The target is a type II toxin-antitoxin system HicB family antitoxin from Vagococcus.

Target sequence: MKKIYPAVFSEEEAGGYYIQFPDLEGNGTQGDTLEEGLDFASDYLGIVLSDLVEHNESLPKPSNIKDISVKDDEFVTLIEVDLSEYIQDNRLSRTNTNIPVWLKTRAEKQGINFSKLLTEALMNKLEV

Starting nanobody, numbered sequentially along the chain: QVQLVETGGGLVQAGGSLRLSCAASGNNLKHAIMGWYRQAPGKQRELVAAIKYDGTTNYADSVQGRFTISRDNAKNAVYLQMNSLTPEDTAVYFCNAKHPYFGLPRIELEYWGQGTQVTVSS

Computed backbone of the complex, before any changes:
């Protein structure tokens, strides 16, 4: 369950970064190196987004990277997180459904994973 | 909903050893600085040892060379091996976890355990 949001990195004179997400609440994070900053930003993103999911809230829309204005000492980049690593109740549950026999037969012959497909469809419908 | 639970405290004779353990519940402590603080009766809580997510450690001068902090990220746990104990080490020992972030909405930056008593007798 991968999510991608833009983040603004503000460069510090002594080396290091302040990192803020235009689309998220909170005061952001930091890193002493670019690698640490990217890693901390991804973790920050995962924590904030998983809290929204656990409180039954919609995720904010990511801003378009082109619409983000930056200063001379700043740059914008995309931060990716796997949100499934952060959700507390990610246990699988069995659901019984009925679908037309012709559809089930074709899907099984193609090796379609019904659980994966249903999960993806529900996530899209719920905007998560 | 992070909870920190300390174990391993107790009574030990001077020169002895103890190993404290702290189990963290919750999977959002990936980058937290984890550590041990102690508070003797009538004294302020003081840092004993801290360990960053990358394994970097920091020790109080009074325990340097005697205590060793370690971390198991897979078990979400932090440990304190205490060797060559003296009566001055008698205190309540608290597990601590702190995010390296400036602020999270609705989520606390710092967590404390309830503490475990360590008593070192002569």

All structures and effects here are computed predictions, not measurements.

## Round 1: R106P

R106P is expected to reduce affinity. Arg106, in the binder's CDR3, forms salt bridges with target Asp51 and Glu57 and lies against His55. Proline has neither the charge nor the reach, and only grazes Asp51. Nearby, binder Gly103 loses its hydrogen bonds to target Asn27 and Tyr44. The starting design remains the baseline.

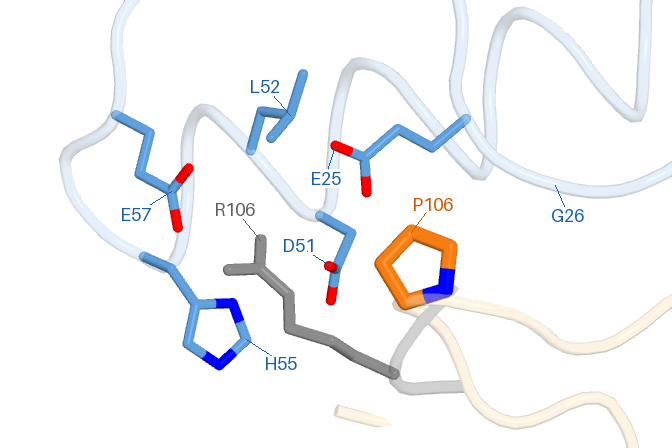
R106P near target Asp51, His55 and Glu57, with the old side chain gray, the new one orange and target residues blue. Only one of the repeated predictions is pictured each time, with dashes for its possible hydrogen bonds; some don't hold up in repeat predictions, and the text doesn't count them.

## Round 2: Y101P/P105K

Y101P/P105K gives a large predicted loss. In the baseline's CDR3, Tyr101 sits among target Thr29, Phe40, Asp43 and Tyr44 and hydrogen bonds to Asp43, while Pro105 touches Glu25 and Val48. The mutant cannot be placed reliably on the target. Removing the ring and relocating a proline may reshape the loop, but the effects cannot be separated.

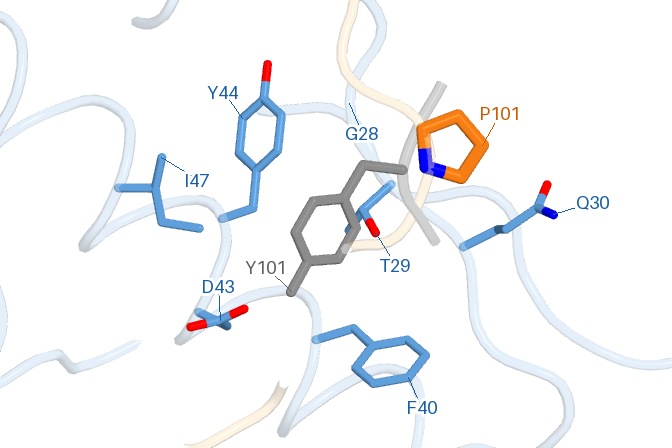
Y101P with target Thr29, Phe40, Asp43 and Tyr44.

## Round 3: F102Y

F102Y leaves computed binding about the same. Like the phenylalanine, binder Tyr102 covers target Tyr18 and the stretch from Asn27 to Gln30, with a backbone hydrogen bond to Gly28. The added hydroxyl finds no partner, and the baseline keeps Phe102.

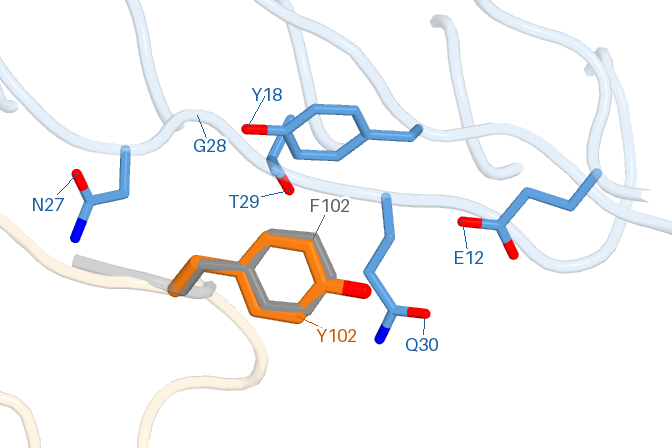
F102Y beside target Tyr18 and Asn27 through Gln30.

## Round 4: N27Q/Y101T

With N27Q/Y101T, predicted affinity is essentially unchanged. In CDR1, binder Asn27 hydrogen bonds to target Gln88 and the Glu85 backbone, whereas glutamine rests against Tyr86. Thr101 gives up Phe40 and Asp43 but keeps Tyr44 and hydrogen bonds to Thr29 and the Gly28 backbone. Binder Lys30 also gains a salt bridge to target Glu85. The new polar contacts may offset the missing ring; neither mutation is kept.

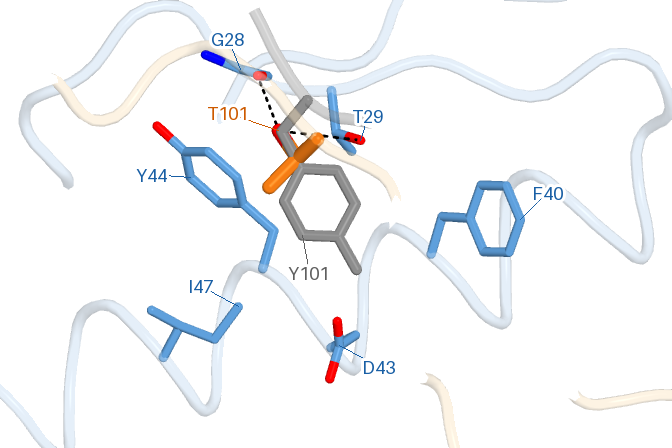
Y101T among target Gly28, Thr29, Phe40, Asp43 and Tyr44.

## Round 5: Y101N/G103L

Y101N/G103L is predicted to diminish binding sharply. No dependable bound structure emerges. Asparagine removes the ring that spans target Thr29 to Tyr44, and leucine adds bulk where Gly103 uses its backbone to bond to target Asn27 and Tyr44. Either could disturb the fit of CDR3.

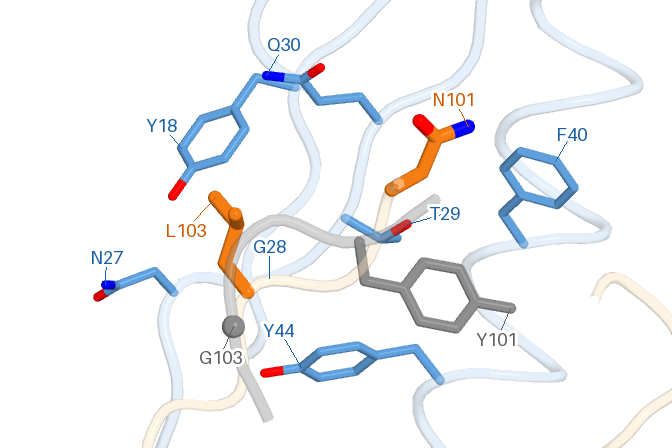
Y101N/G103L with target Asn27, Gly28, Thr29, Phe40 and Tyr44.

## Round 6: Y101I

Computed binding goes down with Y101I. Of the tyrosine's target partners, isoleucine retains only Tyr44, and binder Gly103 loses its hydrogen bonds as well. Isoleucine is branched like the threonine of round 4 but has no hydroxyl, which suggests that hydrophobicity alone does not replace the ring.

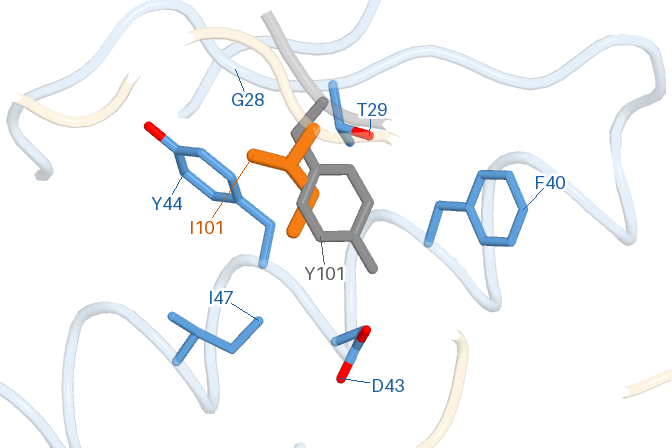
Y101I near target Thr29, Phe40, Asp43 and Tyr44.

## Round 7: R106I

R106I brings a predicted loss. Isoleucine only brushes target Asp51, leaving no salt bridges there or at Glu57, and no contact with His55. This time the Gly103 hydrogen bonds survive, so the missing arginine contacts are the likely cost, probably in round 1 too.

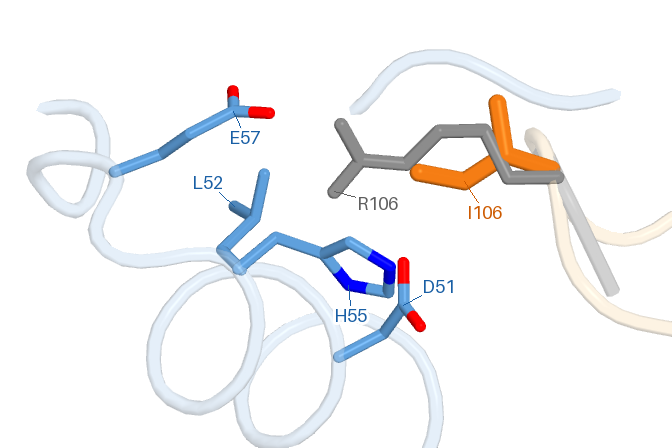
R106I facing target Asp51, His55 and Glu57.

## Round 8: N27I

Under N27I, predicted affinity decreases. Isoleucine cannot make the binder asparagine's hydrogen bonds to target Glu85 and Gln88, and finds no lasting contact of its own. Binder Asn28 and Leu104 also slip off target Ile47. Together with the glutamine of round 4, this hints that a polar side chain suits the site.

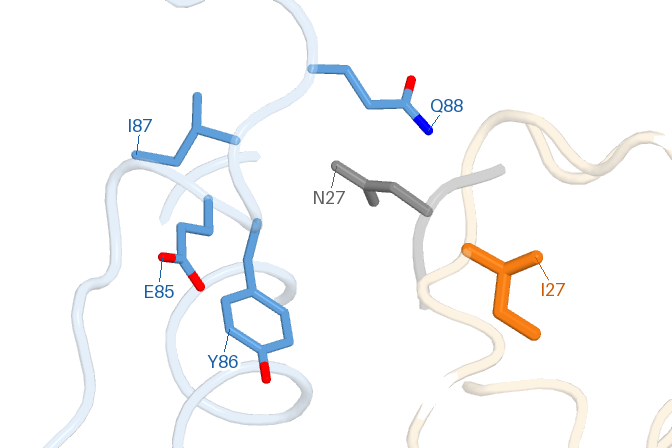
N27I beside target Glu85, Tyr86 and Gln88.

## Round 9: P100W

P100W is expected to reduce affinity greatly. Binder Pro100 lies against target Phe40, just ahead of the aromatic residues of CDR3. With tryptophan, the complex has no trustworthy arrangement. The large ring may not fit, or the loop may need proline's rigidity.

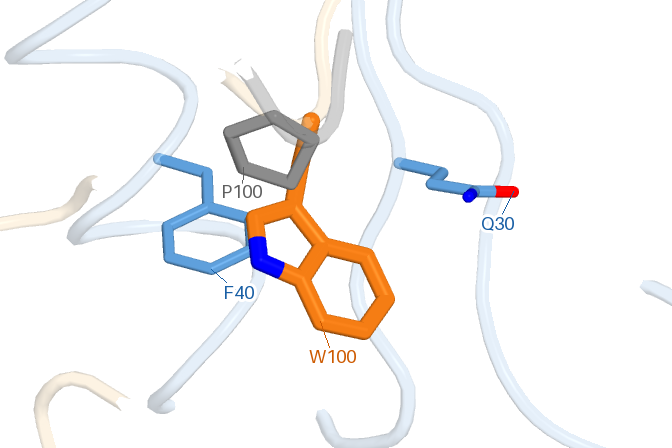
P100W near target Gln30 and Phe40.

## Round 10: Y53I/F102L/G103E

Y53I/F102L/G103E produces no clear predicted change. In CDR2, Ile53 gives up the tyrosine's hydrogen bond to target Glu36 and its contact with Phe40. Leu102 keeps only Tyr18 and Gln30. Glu103 loses the glycine's backbone bonds but rests against target Asn27 and hydrogen bonds to it, perhaps compensating in part. The baseline stands.

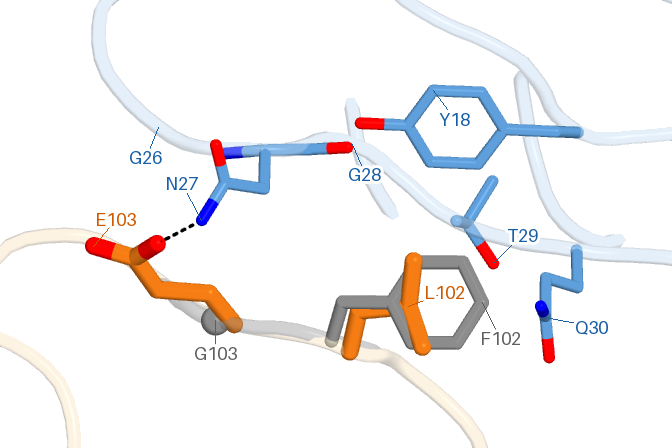
F102L/G103E along target Tyr18 and Asn27 through Gln30.

## Round 11: H31F/G103I/P105A

For H31F/G103I/P105A, computed binding goes down. In CDR1, Phe31 still touches target Asp39, Phe40 and Asp43, but lacks the histidine's hydrogen bonds to the aspartates. Ile103 trades backbone bonds for contact with Tyr44 and Ile47, and Ala105 leaves Glu25 and Val48. Binder Phe102 also loses its bond to Gly28. Lost hydrogen bonding is a plausible cause, though no single mutation can be blamed.

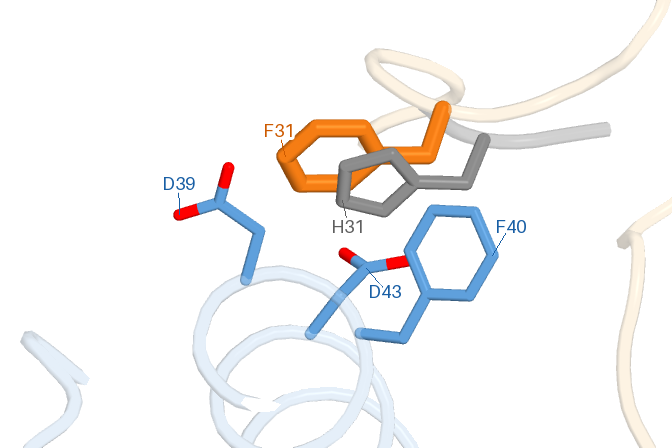
H31F against target Asp39, Phe40 and Asp43.

## Round 12: P100S/G103F

P100S/G103F is predicted to diminish binding. Serine drops the proline's contact with target Phe40. Phe103 lies against target Asn27 and makes backbone bonds to it and Gly28, but no longer bonds to Tyr44, while binder Leu104 shifts from Ile47 to Val48. Serine is small, so a cost at position 100 would reflect lost contact or rigidity, though Phe103 may contribute too.

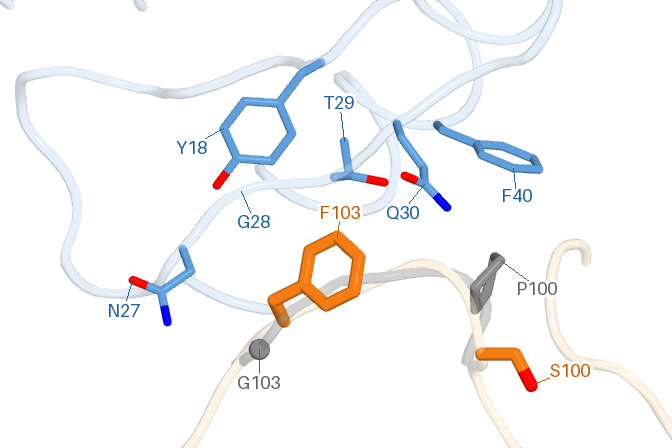
P100S/G103F with target Asn27, Gly28 and Phe40.

## Round 13: Y101L/P105I/R106Y

With Y101L/P105I/R106Y, predicted affinity decreases steeply. The binder has no reliable placement, so new contacts cannot be read. It lacks both the Tyr101 ring and the Arg106 charge that pairs with target Asp51 and Glu57. Replacing either residue alone was already unfavorable in earlier predictions.

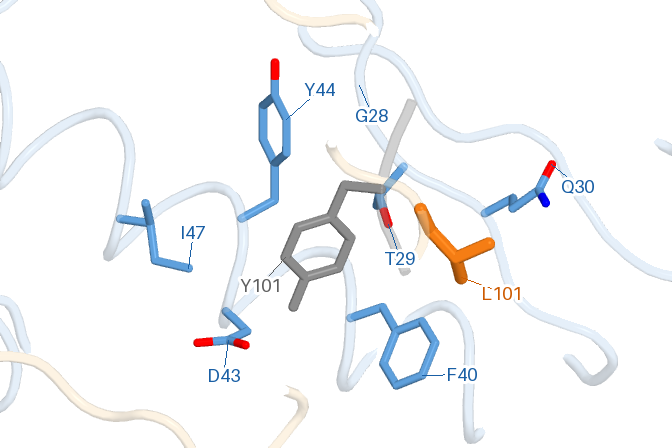
Y101L with target Thr29, Phe40, Asp43 and Tyr44.

## Round 14: Y53D/E108D

Y53D/E108D gives a predicted gain. Asp53 loses the tyrosine's hydrogen bond to target Glu36 and only skims Phe40. CDR3 position 108 has no persistent contact before or after. Binder His31 also loses its bond to target Asp43, and Asn28 leaves Ile47. The contacts do not explain the gain. Both mutations enter the baseline.

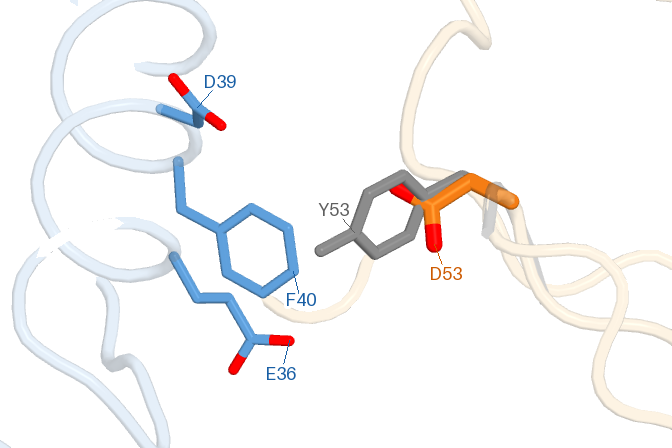
Y53D near target Glu36, Asp39 and Phe40.

## Round 15: F102Y/G103L

Computed binding goes down heavily with F102Y/G103L. CDR3 shifts so that Tyr102 takes the site of Tyr101, among target Thr29, Phe40, Asp43, Tyr44 and Ile47. Tyr101 is displaced toward Gln30, and Leu103 makes backbone bonds to target Asn27, Gly28 and Tyr44. Since F102Y alone was neutral on the starting design, the leucine or the combination probably drives the shift.

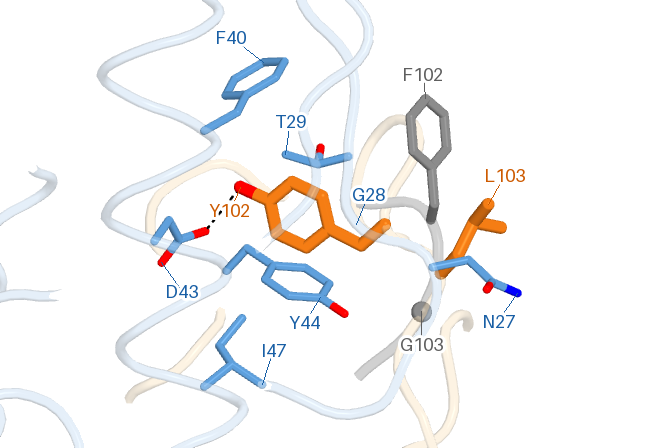
F102Y/G103L with target Asn27, Thr29, Phe40, Asp43 and Tyr44, the old binder laid onto the new pose.

## Round 16: Y101F/I107S

After Y101F/I107S, predicted affinity holds roughly steady. Phe101 loses the hydrogen bond to target Asp43 and the Phe40 contact, yet stays against Thr29, Asp43 and Tyr44 and adds Ile47. In CDR3, Ser107 gives up the isoleucine's contact with Ile47 and only grazes Asp51. The ring at 101 seems able to serve without its hydroxyl. Neither mutation is adopted.

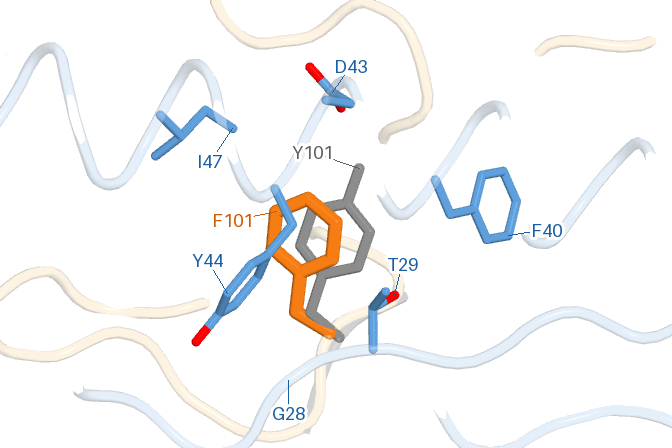
Y101F among target Thr29, Asp43, Tyr44 and Ile47.

## Round 17: A32M

A32M is expected to enhance affinity. Neither alanine nor methionine at this CDR1 position makes steady contact with the target. Elsewhere, binder Lys52 gains a salt bridge to target Glu36, Asn28 regains Ile47 and Pro105 reaches Gly26, while Ile107 leaves Ile47. The larger side chain may act indirectly, by repositioning neighboring loops. Met32 joins the baseline.

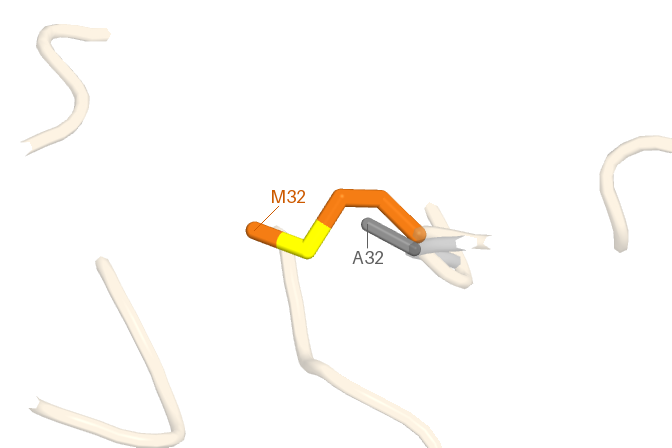
A32M, with no target residue close enough to be drawn.

## Round 18: D54T/H99Y/P105S

D54T/H99Y/P105S is predicted to boost binding. In CDR2, Thr54 removes a negative charge close to target Glu36. In CDR3, Tyr99 settles against Ile47, which histidine hardly reached, while Ser105 gives up the proline's contacts with Glu25 and Gly26. Binder Tyr101 also gains Ile47, and Phe102 adds a backbone bond to target Asn27. Less repulsion and better coverage of Ile47 are plausible reasons, though neither is isolated. All three mutations are kept.

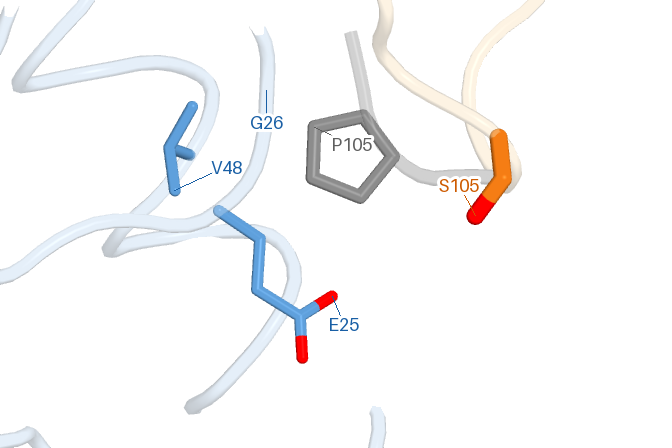
P105S near target Glu25, Gly26 and Val48.

## Final design

The best design carries A32M/Y53D/D54T/H99Y/P105S/E108D. It shows a large predicted gain over the start, with a confidently modelled interface.

Final sequence: QVQLVETGGGLVQAGGSLRLSCAASGNNLKHMIMGWYRQAPGKQRELVAAIKDTGTTNYADSVQGRFTISRDNAKNAVYLQMNSLTPEDTAVYFCNAKYPYFGLSRIDLEYWGQGTQVTVSS

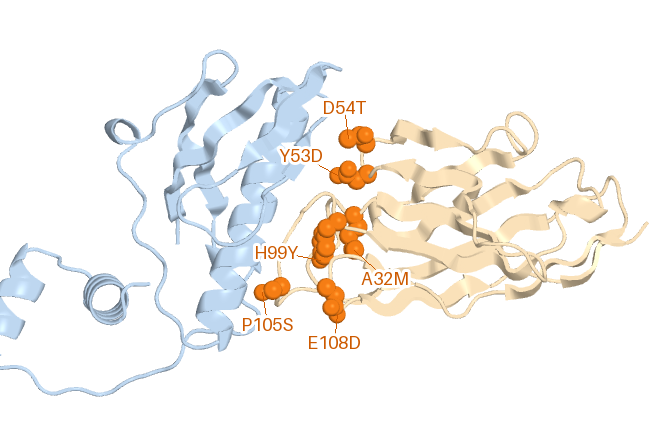
The final complex, with the target pale blue, the binder pale orange and the side chains that differ from the start as orange spheres.

## What the target favors

The predictions favor a CDR3 that covers the target's helical face at Phe40, Tyr44, Ile47 and Val48 and pairs its backbone with target Asn27 and Gly28. Binder positions 99 to 102 carry much of this: tyrosine against Ile47, proline against Phe40, an aromatic ring among Thr29, Asp43 and Tyr44, and phenylalanine or tyrosine over Tyr18 and Gln30. Leu104 and Ile107 add hydrophobic contact. Glycine is the safest choice at 103, while Pro105 and Tyr53 can be given up.

Around this core, the acidic surface favors positive charges and hydrogen bond donors. Binder Arg106 pairs with Asp51 and Glu57, Lys52 with Asp32 and Glu36, and His31 lies beside Asp39 and Asp43. A polar residue appears preferable at binder position 27, and Met32 helps without direct contact.

The predictions argue against replacing Pro100 or Arg106, and against aliphatic residues at 101 or bulky hydrophobic ones at 103, although the evidence at 103 comes only from combined mutations. A negative charge at 54, next to target Glu36, is probably also best avoided, though the neighboring Asp53 is accommodated.